Fitting a nanobody to a bacterial DUF6471 protein

How can one binding surface suit both oily and charged neighbours? This largely helical site on a bacterial DUF6471 domain-containing protein mixes leucine and isoleucine with lysine, glutamate and aspartate. Covering hydrocarbon is generally favorable, but taking water away from a nearby charge is costly unless a polar partner replaces it.

Target sequence: MNMKAREQIKSLLAAKNIKMKELCLLLSEKMGKNYSSNNLSNKLIRGSITYNEVLLIADILGYKITFIDTEDFKKRGGGEKPPRHS

Starting nanobody: EVQLLESGGGEVQPGGSLRLSCAASGFTLSSYRMSWYRQAPGKQREWVSHIDESGEIGYAESVKGRFTISRDNAKNTLYLQMSSLRAEDTAVYYCARRKQEDGRYNTVWGQGTLVTVKP

The predicted pose of the binder on its target:
């Protein structure tokens, strides 16, 4: 169900060379309750992970989550013309 | 060289008490977030308690009211006072130093000290 969050978090773990078990230890401490790696994996598979949990995971892995208004993105030059070629 | 050396583990009766120590060398203990973790046989390591640089303390729900984390800056030592011990507290207890630098957590682990709560 929530495959995009699971895939994204696994990709971030790989990019940082951090194992799920280490993430769970750090997340447990920040949340004040313990997670097993199976528990966290199941939350990702079932789509029951909360936005606050994702924010804490991002902080642990060294990322900042932000919202970019699509109109502001275009004004800031992020919408380059699509390539037109063969 | 940064090192963490845990001690004070042993065998204890249910309802008993132990004090664990974690001697830090190579750094000033009070400048870091310090944590206790434990790992029971056949189980994953789990968080027990922490004390951060500002002195803010947290406890896992399973140990609240029974365990007390503290530090002695003069001895550069972290403590875990455990009381009202139960069979489920049997585990190897680990001291950990946490540091977040450039958006990454770095962890230094001790080697652990065994606590056995026997029937």
């Amino acid at each position: 169900m929530n495959m995009k969050a699971r895939e994204q978090i696994k990709s971030l773990l790989a990019a940082k060379n951090i194992k799920m078990k280490e993430l769970c230890l750090l997340l447990s401490e920040k949340m004040g309750k313990n997670y097993s790696s199976n528990n966290l994996s199941n939350k990702l598979i079932r789509g029951s992970i909360t936005y606050n949990e994702v924010l804490l995971i991002a902080d642990i892995l060294g990322y900042k989550i932000t919202f970019i208004d699509t109109e502001d993105f275009k004004k800031r030059g992020g919408g380059e013309k699509p390539p037109r070629h063969s | 060289e940064v090192q963490l050396l845990e001690s004070g583990g042993g065998e204890v009766q249910p309802g008993g008490s132990l004090r664990l120590s974690c001697a830090a060398s190579g750094f000033t203990l009070s400048s870091y977030r310090m944590s206790w973790y434990r790992q029971a046989p056949g189980k994953q390591r789990e968080w027990v308690s922490h004390i951060d640089e500002s002195g803010e303390i947290g406890y896992a729900e399973s140990v609240k009211g029974r365990f007390t984390i503290s530090r002695d800056n003069a001895k550069n030592t972290l403590y875990l006072q455990m009381s009202s011990l139960r069979a489920e507290d049997t585990a190897v207890y680990y001291c950990a130093r946490r540091k977040q630098e450039d958006g990454r957590y770095n962890t230094v682990w001790g080697q652990g000290t065994l606590v056995t709560v026997k029937p």

All structures and binding effects here come from computer modelling, with none measured by experiment. Residues are numbered sequentially along each chain, without an antibody numbering scheme, and belong to the binder unless labelled as the target's. Each candidate is made from and compared with the incumbent, the best design so far.

Q: What happens when the starting design takes p.Arg98Lys and p.Gly103Asp in CDR3, its third binding loop?

A: Predicted affinity is far lower. Arg98 originally forms salt bridges with target Glu22 and Glu29 and rests against target Leu26, while Gly103 grazes target Ile60, Leu61 and Gly62. The candidate cannot be placed reliably. Lysine's shorter reach or aspartate's added bulk and charge could be responsible.

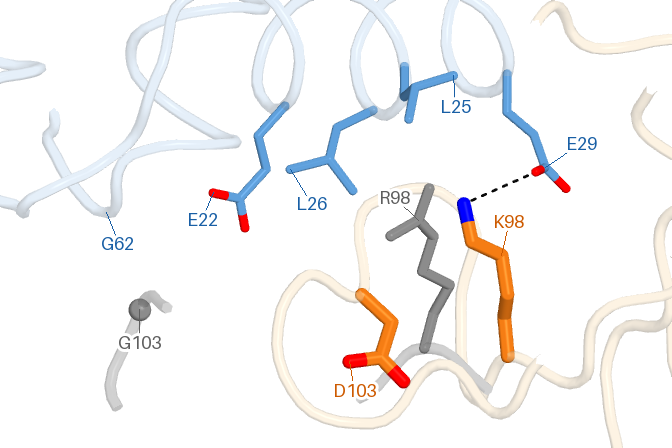
Mutations p.Arg98Lys and p.Gly103Asp, with old side chains gray, new ones orange, and target Glu22, Leu25, Leu26, Glu29 and Gly62 blue. Each close-up shows one of several predicted models, with close polar atoms joined by dashes; the description keeps to bonds found in a majority of the models.

Q: How does p.Ser35His, in CDR1, fare alone?

A: It brings a large predicted loss. The small serine hydroxyl hydrogen-bonds to target Glu29, and with histidine there is no dependable binding geometry. Histidine can also donate a hydrogen bond, so the likely difficulty is fitting its ring into the same space.

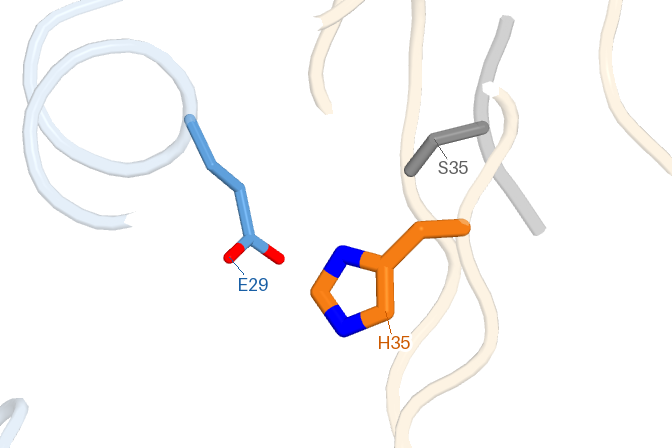
The p.Ser35His site with target Glu29.

Q: What follows from p.Gln100Leu with p.Tyr105Phe in CDR3?

A: The candidate ranks far worse. Gln100 hydrogen-bonds to the backbone of target Asp59. Tyr105 lies against target Leu26, Lys30 and Ile60, and hydrogen-bonds to that lysine. Both replacements remove polar groups, a plausible cost, but the new pose is too uncertain to interpret.

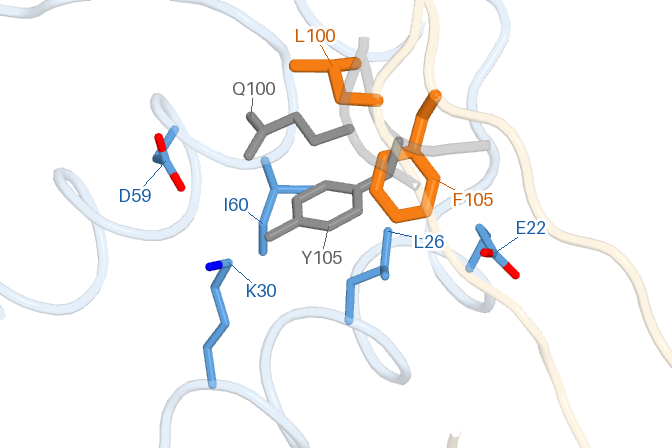
Mutations p.Gln100Leu and p.Tyr105Phe laid onto the earlier pose, with target Leu26, Lys30, Asp59 and Ile60.

Q: Where does p.Leu29Val in CDR1, paired with p.Asn106His in CDR3, rank?

A: It ranks better and becomes the incumbent. Neither position contacts the target steadily, before or after. Elsewhere, Arg98 loses its salt bridge to target Glu22, and Gln100 its bond to target Asp59. The contacts do not explain this gain.

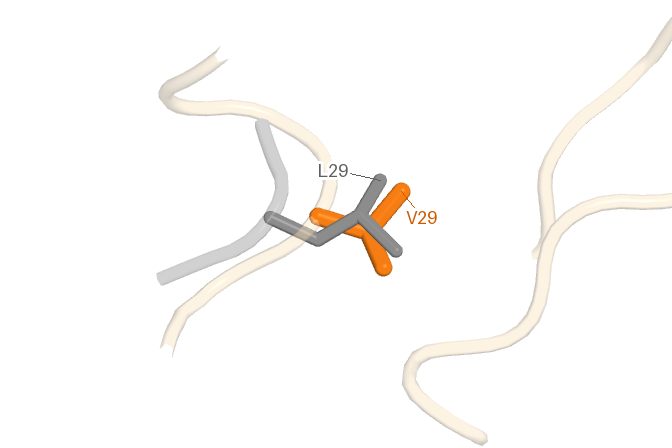
The p.Leu29Val site, with no target residue near enough to draw.

Q: What do p.Arg98Leu and p.Gln100Lys do together in CDR3?

A: They lower predicted affinity. Leu98 lies against target Leu26 and Glu29 but cannot keep arginine's salt bridge to the glutamate. Lys100 gains a salt bridge to target Asp59, and Trp47 and His50 gain hydrogen bonds to target Glu29. These additions may not repay the cost of dehydrating the charges.

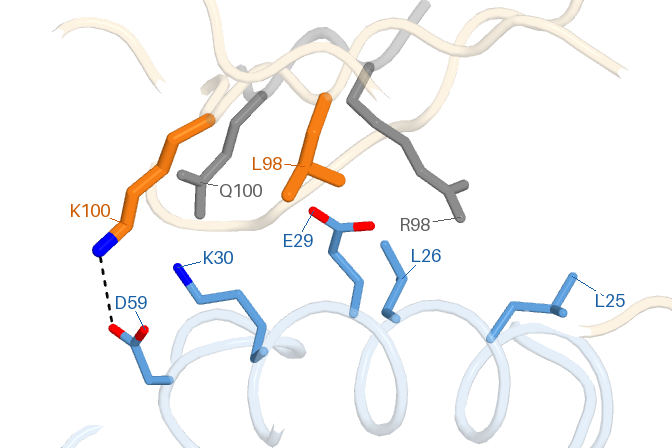
Mutations p.Arg98Leu and p.Gln100Lys with target Leu26, Glu29 and Asp59.

Q: How do the adjacent CDR3 mutations p.Gly103Asn and p.Arg104Glu compare with the incumbent?

A: They rank worse. Asn103, like glycine, only skims the target around Ile60 to Gly62. Arg104 brushes target Lys16, so reversing its charge might seem attractive, yet Glu104 finds no steady partner. An opposite charge nearby does not guarantee a salt bridge.

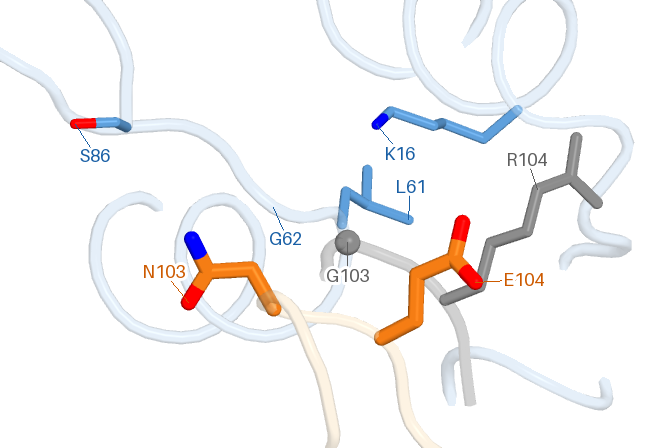
Mutations p.Gly103Asn and p.Arg104Glu with target Lys16, Leu61 and Gly62.

Q: What is the effect of p.Glu56Asn in CDR2 with p.Gly103Ser in CDR3?

A: The result is a predicted loss. Position 56 makes no lasting contact either way. Ser103 adds a hydrogen bond to target Lys16 and settles against target Gly62, so contacts alone do not account for the decline. The loop may need a backbone shape that glycine adopts more easily.

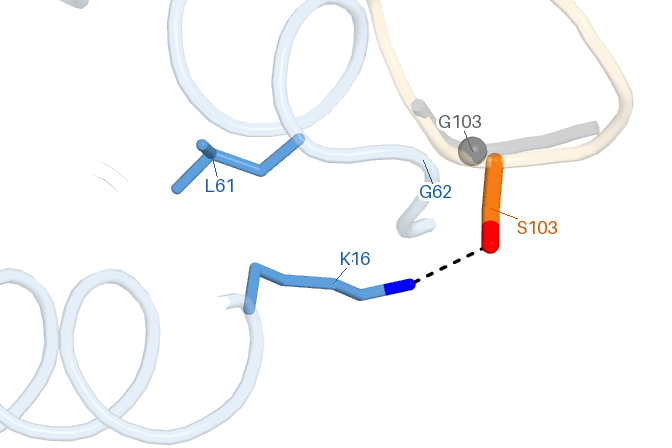
The p.Gly103Ser site with target Lys16, Leu61 and Gly62.

Q: What if CDR3 takes p.Gly103Ala and p.Tyr105Lys?

A: Predicted affinity falls steeply. Neither new residue holds a target contact, and framework Tyr37 loses its hydrogen bond to the backbone of target Leu25. Lysine replaces a broad ring with a positive charge that target Lys30 could repel, although alanine may share the blame.

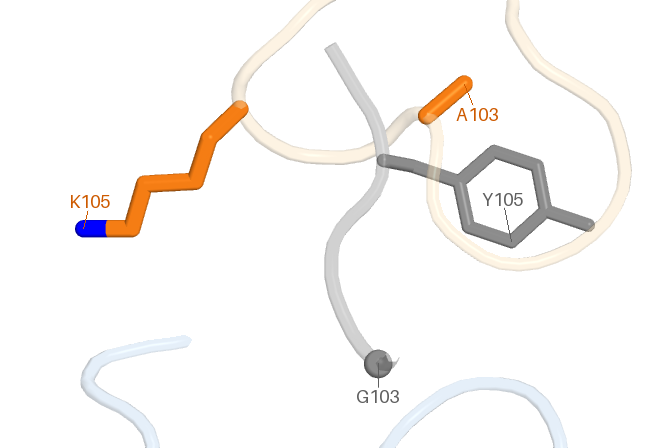
Mutations p.Gly103Ala and p.Tyr105Lys, with the old binder laid onto the new pose and no target residue close enough to draw.

Q: How does p.Arg33Tyr in CDR1 combine with p.Tyr105Phe in CDR3?

A: The pair ranks far worse, and its placement is unresolved. Arg33 forms a salt bridge with target Glu29 while sitting near the like charge of target Lys30. Tyrosine would remove the attraction along with the repulsion, and Phe105 lacks the hydroxyl for bonding to that lysine. Either change could matter.

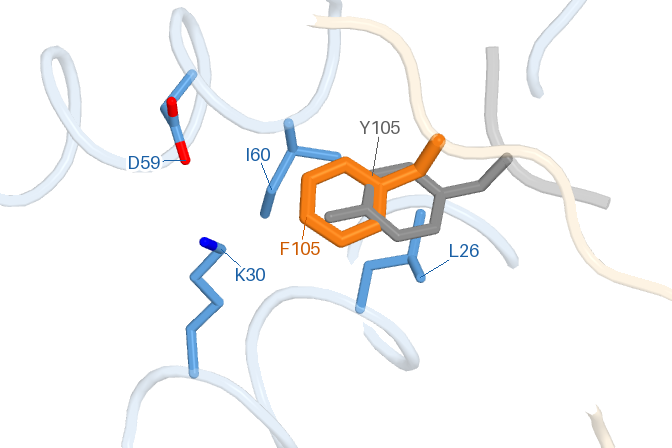
The p.Tyr105Phe site with target Leu26, Lys30, Asp59 and Ile60.

Q: What comes of p.Arg33Lys and p.Ser35Lys in CDR1?

A: A large predicted loss follows, with no trustworthy pose. Both original residues engage target Glu29. Lysines complement its charge in principle, but they may crowd and repel each other here. As with histidine, position 35 may lack room for the larger side chain.

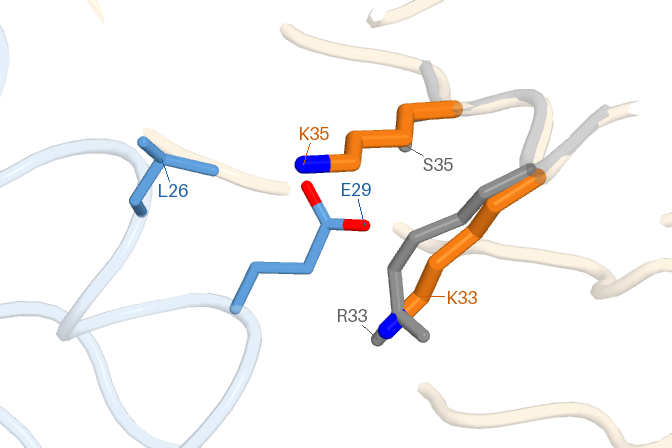
Mutations p.Arg33Lys and p.Ser35Lys laid onto the earlier pose, with target Leu26 and Glu29.

Q: Where do p.His50Tyr in CDR2 and p.Arg98Trp in CDR3 leave the design?

A: Predicted affinity is about unchanged, so the incumbent stays. Tyr50 rests against target Glu29 as histidine does. Trp98 gives up the salt bridge to that glutamate and covers target Leu25 as well as Leu26. Added nonpolar contact may offset the lost charge pairing.

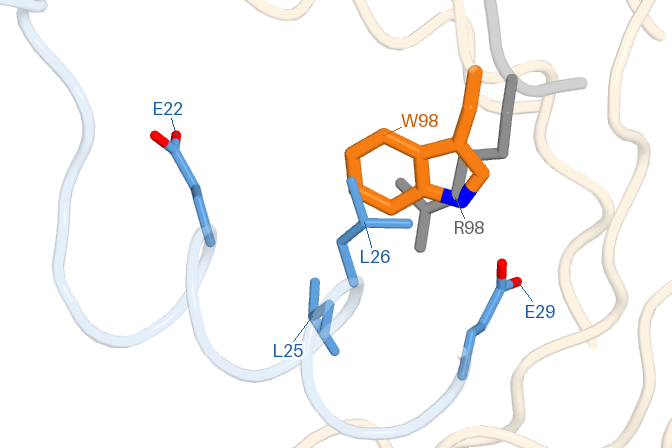
The p.Arg98Trp site with target Glu22, Leu25, Leu26 and Glu29.

Q: How does CDR3 respond to p.Arg98Met with p.Tyr105Asp?

A: This candidate ranks far worse and has no reliable docking arrangement. Methionine cannot form a salt bridge with target Glu29, and aspartate cannot reproduce tyrosine's cover of target Leu26 and Ile60. Since the preceding candidate tolerates losing Arg98, suspicion falls more on Asp105, though it is not tested alone.

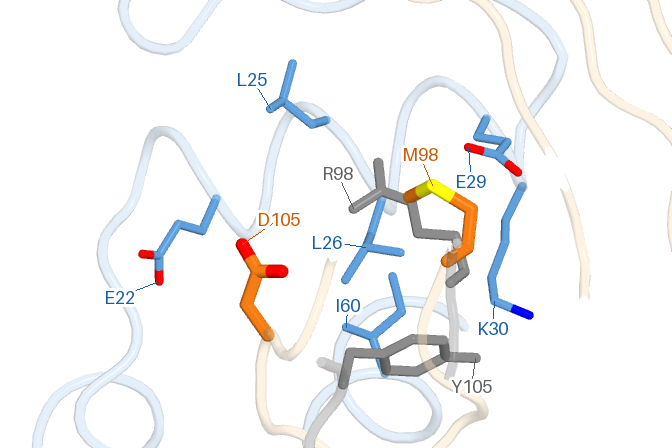
Mutations p.Arg98Met and p.Tyr105Asp laid onto the earlier pose, with target Leu26, Glu29, Lys30 and Ile60.

Q: What does the single CDR3 mutation p.Thr107Leu do?

A: It gives a predicted gain and is carried forward. Thr107 has no steady contact in the previous incumbent, whereas leucine reaches target Leu25 and Leu26. The Gly103 backbone also gains a hydrogen bond to target Lys16, and Arg104 gains one to the backbone of target Asn17. Ser35 and Tyr37 lose their bonds to target Glu29, and Arg98 now sits near the like charge of target Lys30. Burying leucine against leucines plausibly helps outweigh those costs.

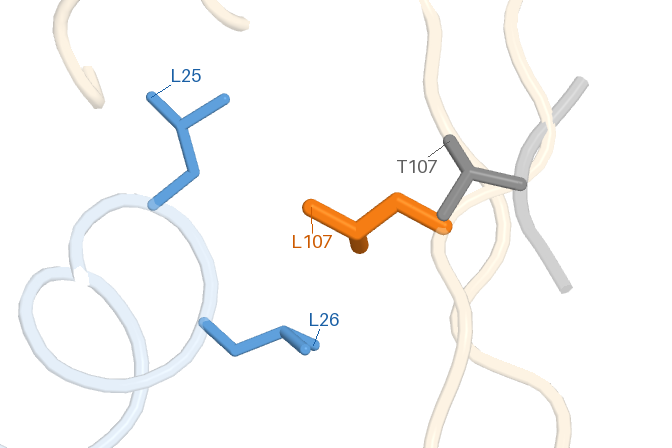
The p.Thr107Leu site with target Leu25 and Leu26.

Q: On this background, what is the outcome of p.Arg98Leu and p.Lys99Ile in CDR3?

A: Predicted affinity is higher, making this the incumbent. Leu98 makes only glancing contact with target Leu26, Glu29 and Lys30, and position 99 has no steady contact before or after. Ser35 regains its bond to target Glu29, and Arg33 adds one to that residue's backbone.

Relief of repulsion from target Lys30 is a reasonable inference. The earlier p.Arg98Leu candidate sacrifices a salt bridge, whereas here that bridge is already gone. The partner mutations also differ, however, so neither Leu98 nor Ile99 earns separate credit.

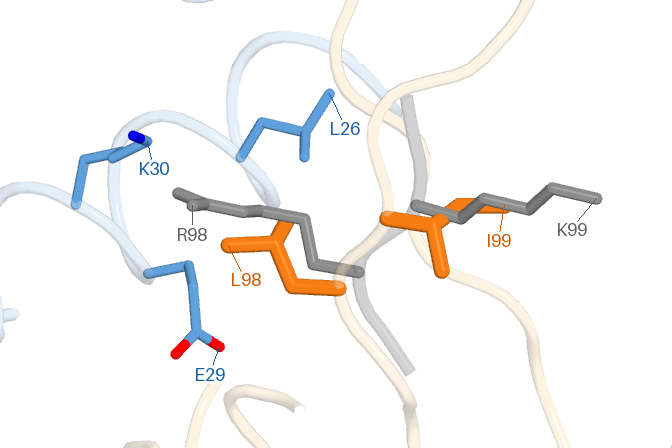
Mutations p.Arg98Leu and p.Lys99Ile with target Leu26, Glu29 and Lys30.

Q: What results from p.Tyr59Glu in CDR2 and p.Leu107Ala in CDR3?

A: The predicted loss is large. Position 59 just brushes target Gly32 in either form, while Ala107 loses contact with target Leu25 and Leu26. The binder shifts, bringing Gln100 onto target Ile60 but breaking the bonds from Gly103 and Arg104 to target Lys16. Lost hydrophobic cover is the likelier cause, though Glu59 may contribute.

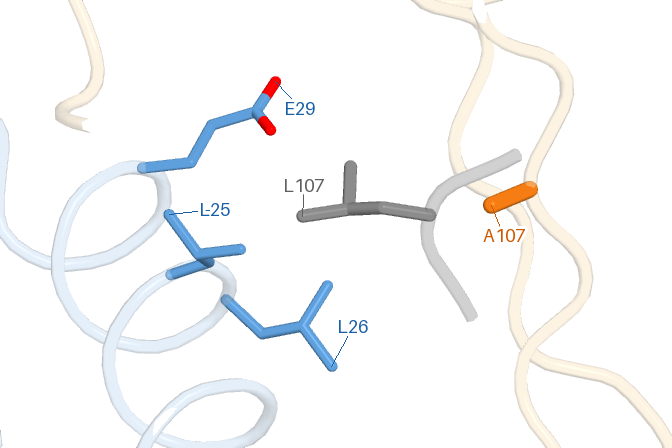
The p.Leu107Ala site with target Leu25, Leu26 and Glu29.

Q: How does p.Arg104Lys in CDR3 rank?

A: It ranks worse. In this incumbent, Arg104 hydrogen-bonds to the backbones of target Lys16 and Asn17, lies along target Ile18 and Leu61, and forms a salt bridge with target Glu22. Lysine keeps the nonpolar contacts and the bond to target Lys16 but loses the others, and the Gly103 backbone bond also goes. Arginine's broad guanidinium group apparently links partners that a single amine cannot span.

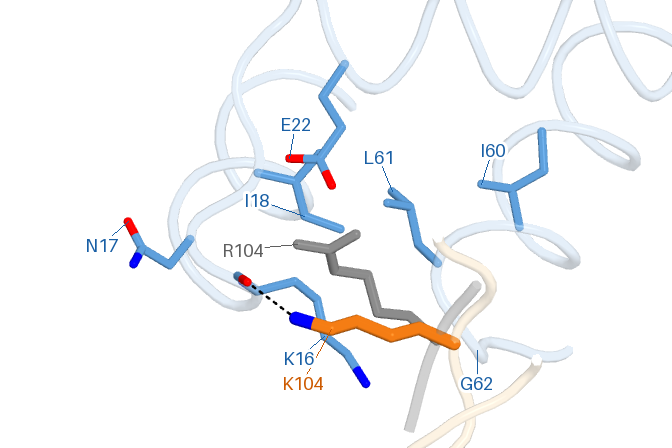
The p.Arg104Lys site with target Lys16, Asn17, Ile18, Glu22 and Leu61.

Q: What happens when p.Leu107Thr restores the original residue at this CDR3 position?

A: Predicted affinity is far lower. Threonine only grazes target Leu26 and no longer reaches target Leu25. This mutation isolates position 107 and supports the inference that a shorter, more polar side chain covers the patch poorly.

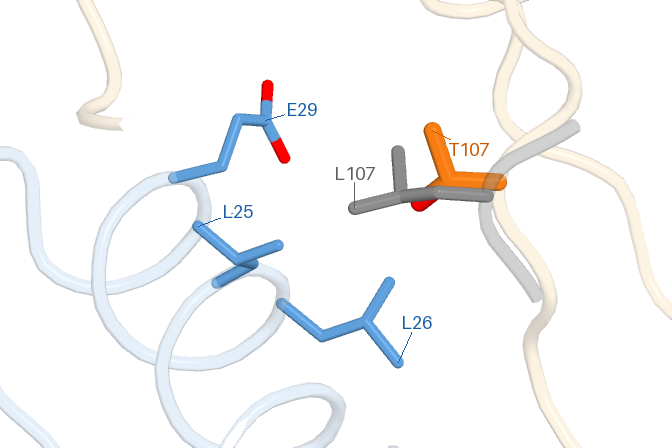
The p.Leu107Thr site with target Leu25, Leu26 and Glu29.

Q: What do p.Asp52Lys and p.Ile57Thr do in CDR2?

A: The candidate ranks about level with the incumbent and is not adopted. Neither position engages the target steadily in either design, which probably explains why even a charge reversal has little net effect.

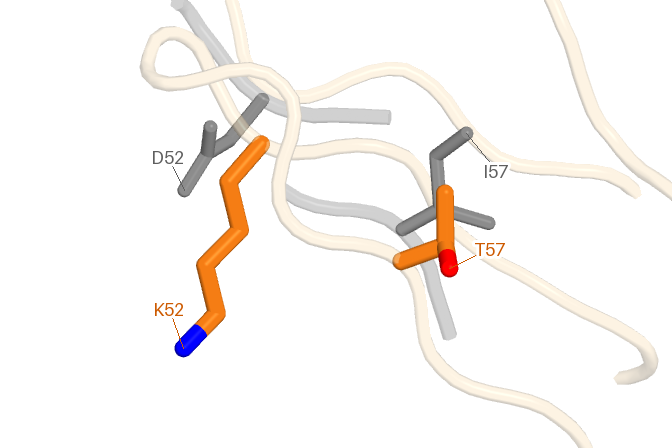
Mutations p.Asp52Lys and p.Ile57Thr, with no target residue near enough to draw.

The best design overall carries p.Leu29Val, p.Arg98Leu, p.Lys99Ile, p.Asn106His and p.Thr107Leu. Its predicted affinity is far higher than the starting design's, and its interface is modelled with confidence.

Final sequence: EVQLLESGGGEVQPGGSLRLSCAASGFTVSSYRMSWYRQAPGKQREWVSHIDESGEIGYAESVKGRFTISRDNAKNTLYLQMSSLRAEDTAVYYCARLIQEDGRYHLVWGQGTLVTVKP

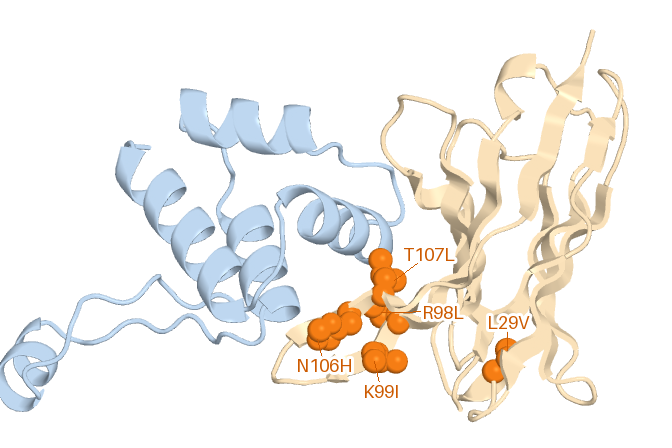
The whole final complex, with the target pale blue, the binder pale orange and side chains that differ from the start as orange spheres.

The predictions favor hydrophobic cover over target Leu25 and Leu26. Leucine at binder position 107 has the clearest support, and framework Tyr37, Arg45 and Trp109, though never varied, also lie against target Leu25. Around target Glu29, the favored arrangement is polar: a salt bridge from Arg33 and hydrogen bonds from Tyr37, His50 and a small Ser35.

In CDR3, the predictions favor Arg104 for its combined backbone bonds, nonpolar contact and salt bridge. They also favor keeping Gly103 and the ring and hydroxyl of Tyr105, although that evidence comes only from paired mutations. Position 98 depends on context, with leucine favored alongside Ile99 and Leu107. The changes to avoid are bulk at 35, replacement of Arg33, Gly103, Arg104 or Tyr105, and a small or polar side chain at 107.